The starting design is a 123-residue nanobody with no reliably predicted way of sitting on its target, the mRNA interferase RelE/StbE from Nocardiopsaceae. All structures described here, and every gain, loss or lack of change, are computed rather than measured.

Target sequence: MTDQAYAVRFDAPAAKQVGKLDKPVQRRVLDKAHALAKDPRPPGCVQIKGAVDLWRVRVGDYRIVYTIRDGELLVLVLSVAHRGEVYRNL

Starting nanobody: EVQLVESGGGVVQPGGSLRLSCAASGFSIIIYDMYWYRQAAGIERELIASISTSGTTRYVDSVKGRFTISRDNSENTMYLQMNSLRAEDTGLYYCTAFLIIREGGVIDIISYWGQGTLVTVSS

The two are predicted to dock like this:
Amino acid sequence: MTDQAYAVRFDAPAAKQVGKLDKPVQRRVLDKAHALAKDPRPPGCVQIKGAVDLWRVRVGDYRIVYTIRDGELLVLVLSVAHRGEVYRNL
Amino acid sequence: EVQLVESGGGVVQPGGSLRLSCAASGFSIIIYDMYWYRQAAGIERELIASISTSGTTRYVDSVKGRFTISRDNSENTMYLQMNSLRAEDTGLYYCTAFLIIREGGVIDIISYWGQGTLVTVSS
Repeated sequence: MTDQAYAVRFDAPAAKQVGKLDKPVQRRVLDKAHALAKDPRPPGCVQIKGAVDLWRVRVGDYRIVYTIRDGELLVLVLSVAHRGEVYRNL
Repeated sequence: EVQLVESGGGVVQPGGSLRLSCAASGFSIIIYDMYWYRQAAGIERELIASISTSGTTRYVDSVKGRFTISRDNSENTMYLQMNSLRAEDTGLYYCTAFLIIREGGVIDIISYWGQGTLVTVSS
């Protein structure tokens, strides 16, 4: 039997951000997102204060900001940016 | 029913070898990147090896030179050859299939995960 994994979607702004990353960073971001499919609340994740259902994980100097929809088994990635820029448009 | 089933885990002495298999059913692995993760008690699952649809392999430094990932699309199976095993290699080993879809300006990740096979390297 296979564990039910979450689907992971990068919305259009997040997908564009991923596309601008250097290829090694892009790979690490996608690998981290893959791990979120199995465990959307891994050790080291942070719930963002003042926001309902927003979560953050680190990938080197980059941050992935996402929401978790448990009822749909979906992780929706909203932003992928350098730590100094990740909150600029949220 | 979609399944990934790991096998080949067991107890082995330090310096020993094991070969893990990951057999897929209900879908074809040919379009999926395939990964091995491991998890020791109290630690986040770590990616240890991957093999792309084109056969490109990647390894984390701690297993590089000791582990070899391979895939056989005709057998719908992925393998992990583990040599020179160490106590720190003890853990539950998961295989997973990973598909990235880039359409309509979004990225979707479709994945399947196995239940894991236990590897114990005895002291």

Residues are numbered sequentially along each chain, not by an antibody scheme. Each variant is made from, and compared with, the best design so far, called the parent.

Mutating phenylalanine 98 to leucine, in the binder's CDR3 loop, is predicted to be beneficial. The nanobody now takes a defined position, with Leu98 against His34 on a target helix. The smaller hydrophobic side chain may fit where the ring does not. This variant becomes the parent.

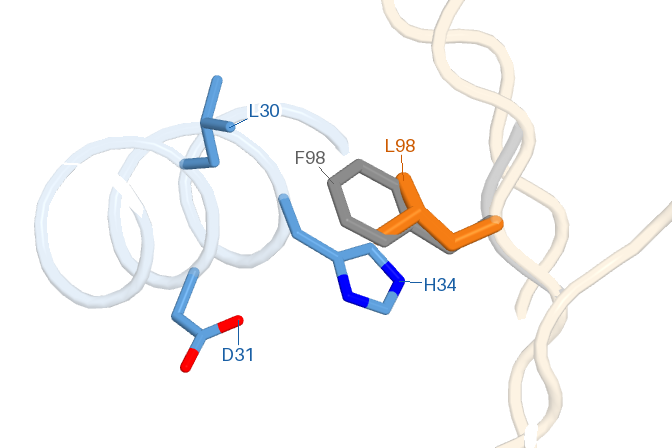
Phenylalanine 98 to leucine, with the old side chain in gray, the new in orange, and target Leu30, Asp31 and His34 in blue. Here and below, any dashes link polar atoms that lie close in one sampled model; a bond that most other predictions lack is treated as absent in the text.

Changing leucine 98 to histidine is predicted to be strongly deleterious. Leucine rests against target His34, whereas the variant cannot be placed with confidence. A polar ring seems a poor substitute, and leucine stays.

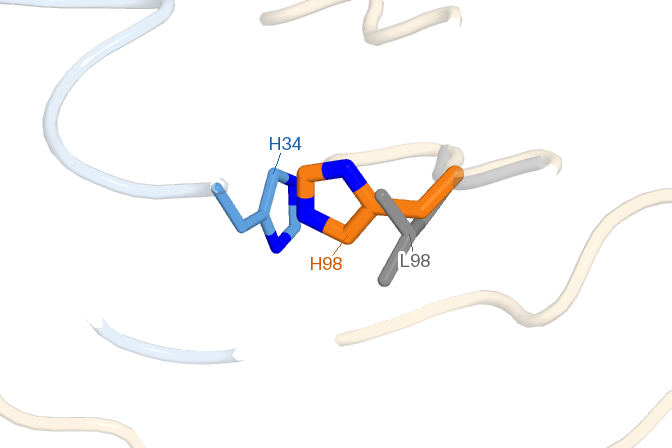
Leucine 98 to histidine, overlaid on the parent's pose beside target His34.

The CDR3 mutation arginine 102 to phenylalanine is predicted to be neutral. Arginine hydrogen-bonds to target Gln26, while phenylalanine finds no lasting partner, so that bond probably contributes little. The parent is retained.

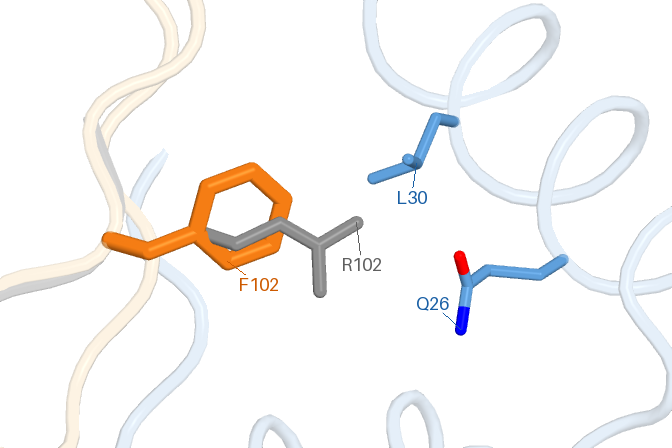
Arginine 102 to phenylalanine, with target Gln26 and Leu30.

With serine 111 to methionine, also in CDR3, the modelled interaction gets much weaker. Serine only grazes target Ala5, Tyr6, His34 and Ala37, yet the variant has no dependable pose. There may be too little room for a long side chain, and serine is kept.

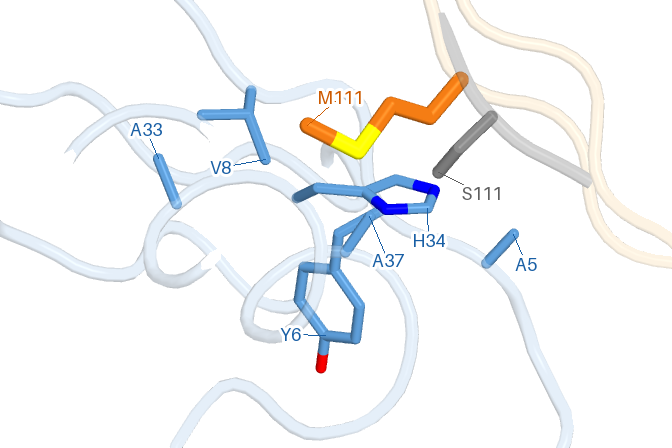
Serine 111 to methionine, among target residues including Ala5, Tyr6, His34 and Ala37.

Two CDR3 mutations together, glycine 105 to asparagine and aspartate 108 to methionine, are predicted to be highly damaging. In the parent, Gly105 brushes target Asp11, Ala12 and Ala15, and Asp108 forms a salt bridge with target Arg9. The variant's placement is uncertain, and it is discarded. Losing either glycine's backbone freedom or the charge pair could be responsible.

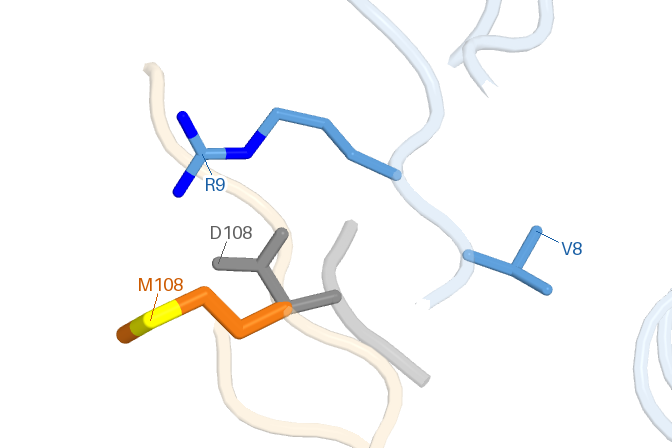
Aspartate 108 to methionine, overlaid on the parent's pose near target Val8 and Arg9.

A variant changing isoleucine 109 to leucine in CDR3 is predicted to bind more tightly. Both residues make a backbone hydrogen bond with Val8 on a target strand, but side-chain contact shifts from target Val8, Phe10 and Ala33 to Phe10, Ala33 and His34. Elsewhere, binder Tyr37 gains a hydrogen bond to His34 and Asp108 settles against target Arg9, while Ile100 leaves target Leu30. Branching farther from the backbone may suit this space between strand and helix. Leu109 is carried forward.

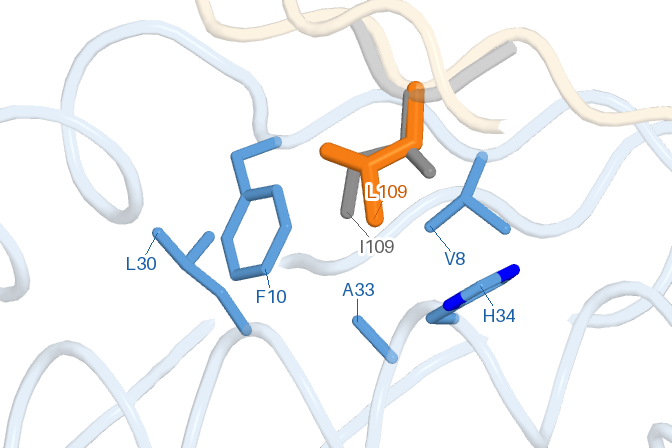
Isoleucine 109 to leucine, with target Val8, Phe10, Leu30, Ala33 and His34.

Combining aspartate 108 to threonine with serine 111 to arginine is predicted to be severely deleterious. No trustworthy pose remains. Threonine cannot reproduce the salt bridge to target Arg9, and arginine may crowd the spot where serine skims target His34 and its neighbours. The effects cannot be separated, and neither mutation is kept.

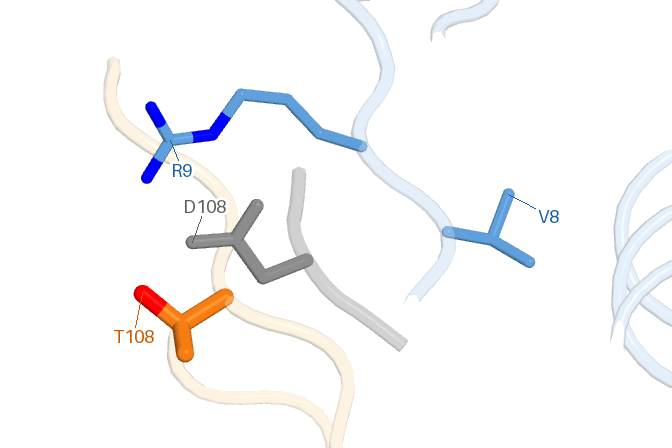
Aspartate 108 to threonine, overlaid on the parent's pose near target Val8 and Arg9.

In CDR1, tyrosine 35 to asparagine is predicted to be advantageous. Tyrosine lies against target His34, which asparagine hardly reaches, and binder Tyr37 loses its hydrogen bond to that histidine. In exchange, binder Asp33 gains a salt bridge to target Arg27, while Ile100 and Leu109 meet target Leu30 and Val8, respectively. Removing the bulky ring plausibly lets the surrounding interface close. This variant becomes the parent.

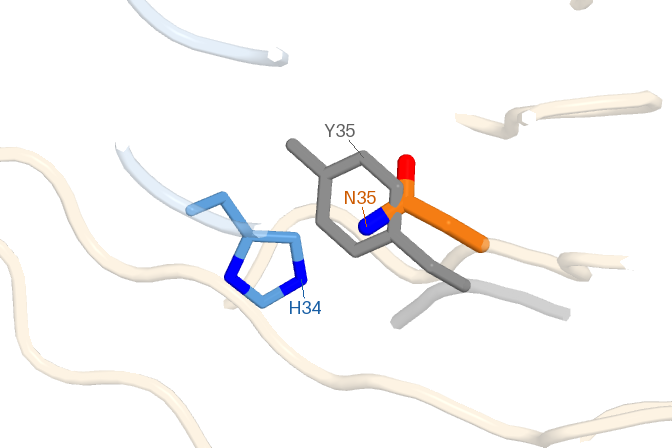
Tyrosine 35 to asparagine, beside target His34.

Pairing valine 106 to glutamate with leucine 109 to methionine makes the modelled interaction far weaker. In the parent's CDR3, Val106 contacts target Asp11 and Leu109 lies between strand and helix; the variant cannot be positioned reliably. Glutamate might repel Asp11, or flexible methionine might fill leucine's space poorly. The parent stands.

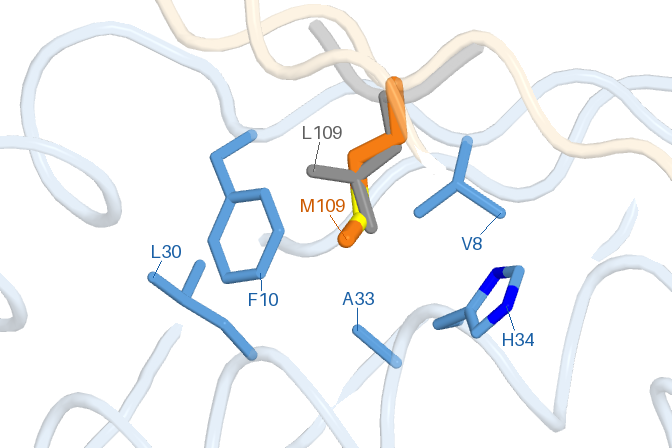
Leucine 109 to methionine, with target Val8, Phe10, Leu30, Ala33 and His34.

With isoleucine 107 to leucine in CDR3, the nanobody is predicted to bind more weakly. Both isomers make a backbone hydrogen bond with target Phe10 and nestle against Phe10, Ala15 and Val18, so local contacts do not explain the difference. Farther away, the salt bridge from binder Asp33 to target Arg27 is lost. The variant is set aside.

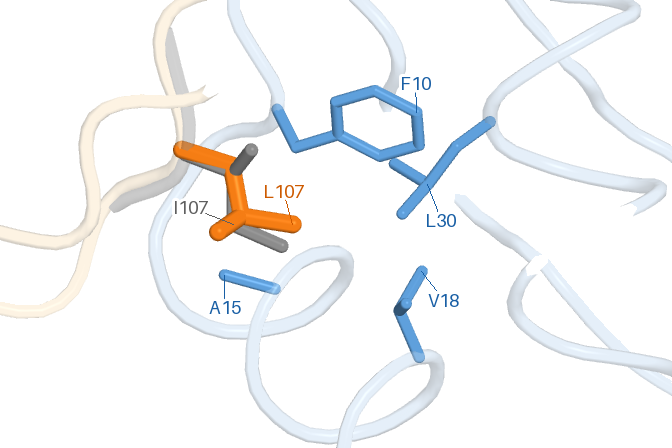
Isoleucine 107 to leucine, with target Phe10, Ala15, Val18 and Leu30.

Mutating valine 106 to phenylalanine is predicted to be tolerated, with essentially no change. The ring keeps valine's contact with target Asp11 and also reaches Arg9. This position apparently has room for bulk without rewarding it, and valine remains.

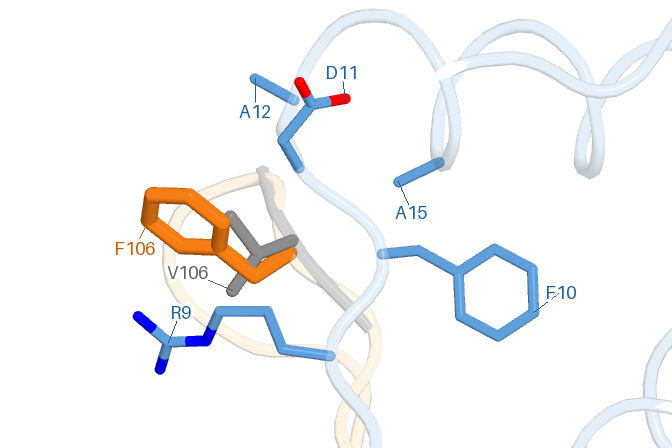
Valine 106 to phenylalanine, with target Arg9, Phe10, Asp11, Ala12 and Ala15.

Changing leucine 98 to arginine is predicted to be very damaging. The parent's defined pose, with leucine against target His34, gives way to an uncertain one. A long, charged side chain is probably hard to bury here, consistent with leucine also outperforming both rings. Leu98 is retained.

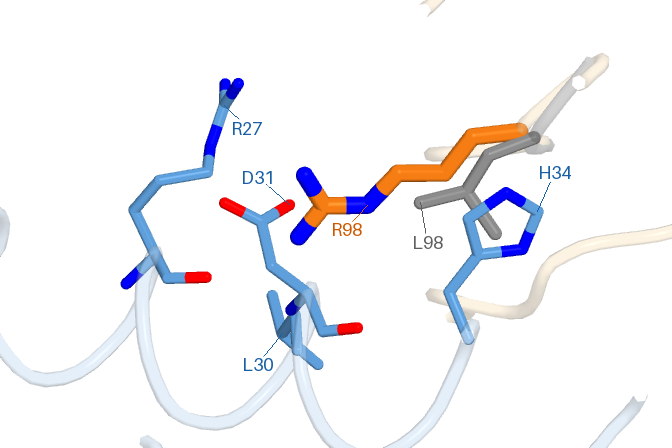
Leucine 98 to arginine, overlaid on the parent's pose with target Arg27, Leu30, Asp31 and His34.

When isoleucine 31 to serine, in CDR1, accompanies isoleucine 107 to leucine, the modelled interaction gets stronger. Neither residue at 31 contacts the target consistently, and Leu107 keeps isoleucine's partners. Binder Asp33 and Arg102 actually lose their links to target Arg27 and Gln26. Because Leu107 alone is unfavorable in the same parent, the gain points to Ser31, although the contacts do not show why. Both mutations are carried forward.

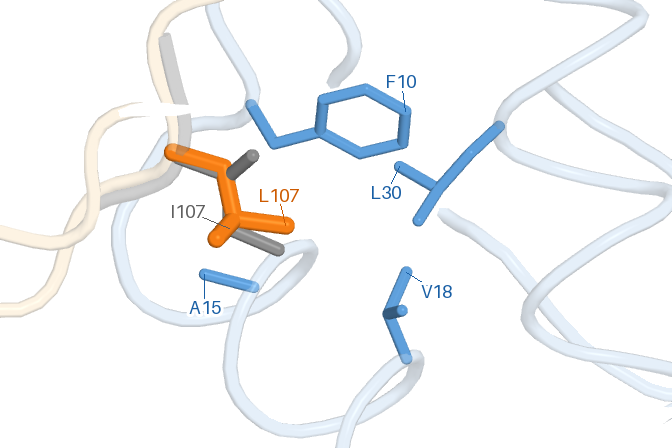
Isoleucine 107 to leucine in the double variant, with target Phe10, Ala15, Val18 and Leu30.

The variant with leucine 109 to tryptophan is predicted to bind far more weakly. Leucine fits among target Val8, Phe10, Ala33 and His34, whereas tryptophan leaves the nanobody without a convincing placement. The indole is probably too large, and leucine stays.

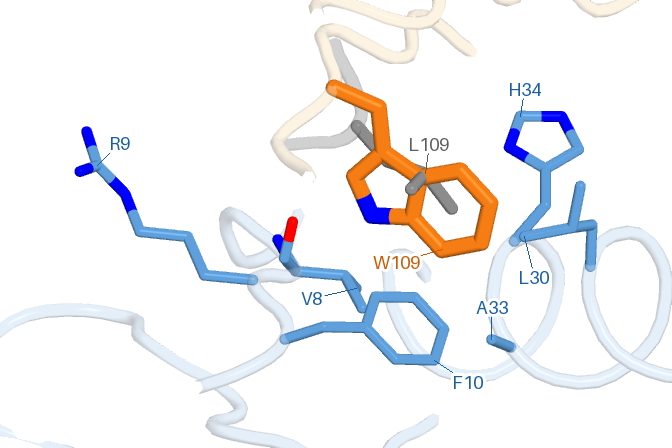
Leucine 109 to tryptophan, among target residues including Val8, Phe10, Ala33 and His34.

Reverting leucine 107 to isoleucine is predicted to be beneficial. Contacts with target Phe10, Ala15 and Val18 persist. Binder Arg102 regains its hydrogen bond to target Gln26, while Val106 loses a contact with target Arg9. Isoleucine is thus preferred with either residue at 31, perhaps because β-branched residues favor the extended backbone used in strand pairing. This variant becomes the parent.

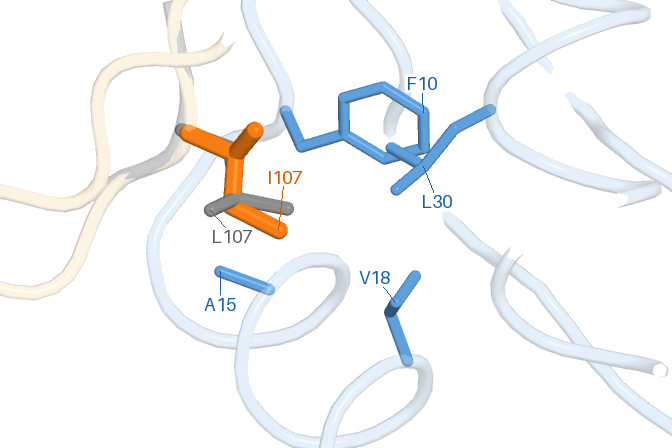
Leucine 107 to isoleucine, with target Phe10, Ala15, Val18 and Leu30.

At the base of CDR3, threonine 96 to alanine is predicted to be strongly deleterious. Threonine both presses against target His34 and hydrogen-bonds to it; alanine, smaller and lacking the hydroxyl, scarcely reaches it. Binder Ser111 and Trp113 also lose hydrogen bonds to His34, and Arg45 loses its salt bridge to target Asp39. A new bond from binder Asn35 to His34 evidently does not compensate. Threonine seems to support a wider polar network and is kept.

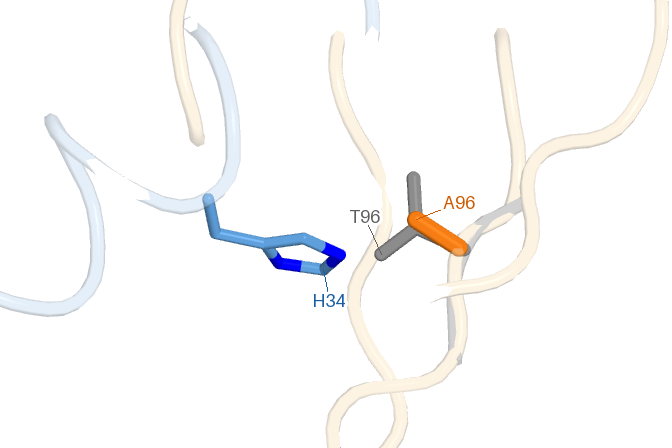
Threonine 96 to alanine, beside target His34.

With leucine 109 to lysine, the modelled interaction gets much weaker. Leucine's contacts with target Val8, Phe10, Ala33 and His34 are largely nonpolar, and the variant has no well-defined pose. Burying a charge there is likely costly, so the parent is unchanged.

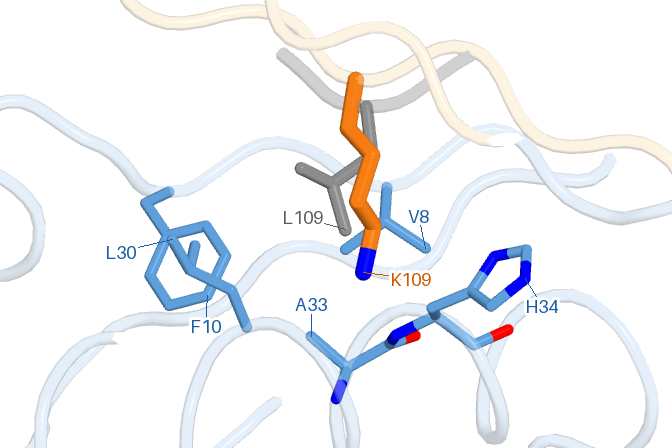
Leucine 109 to lysine, overlaid on the parent's pose with target Val8, Phe10, Leu30, Ala33 and His34.

The best design overall carries isoleucine 31 to serine, tyrosine 35 to asparagine, phenylalanine 98 to leucine and isoleucine 109 to leucine. It has a confidently modelled interface and is predicted to bind far more tightly than the start.

Final nanobody: EVQLVESGGGVVQPGGSLRLSCAASGFSIISYDMNWYRQAAGIERELIASISTSGTTRYVDSVKGRFTISRDNSENTMYLQMNSLRAEDTGLYYCTALLIIREGGVIDLISYWGQGTLVTVSS

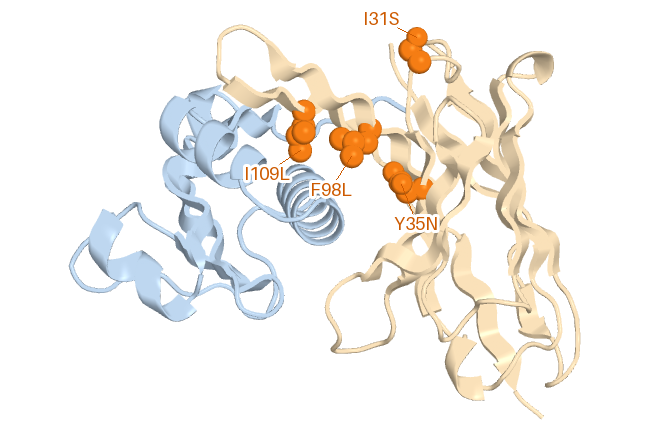
The final complex, with the target in pale blue, the binder in pale orange, and side chains that differ from the start as orange spheres.

The predictions favor a binder that grips both a strand and a helix of this target. Along the strand, binder Ile107 and Leu109 make backbone hydrogen bonds with target Phe10 and Val8 and supply branched hydrophobic side chains, with a different isomer preferred at each position. Between them, Asp108 pairs with target Arg9 and looks worth preserving, although it is never mutated alone.

On the helix, the favored arrangement surrounds target His34 with aliphatic Leu98 and the small hydroxyl-bearing Thr96 and Ser111, supported by framework Tyr37 and Trp113. Around this core, binder Asp33, Glu44 and Arg45 form salt bridges with target Arg27, Lys32 and Asp39, respectively. In CDR1, the smaller polar Ser31 and Asn35 are preferred despite making little or no contact.

Binder positions 102 and 106 accept phenylalanine without predicted benefit. The changes the predictions most clearly disfavor are a ring or a positive charge at 98, tryptophan or lysine at 109, a long side chain at 111, and trimming threonine 96 to alanine.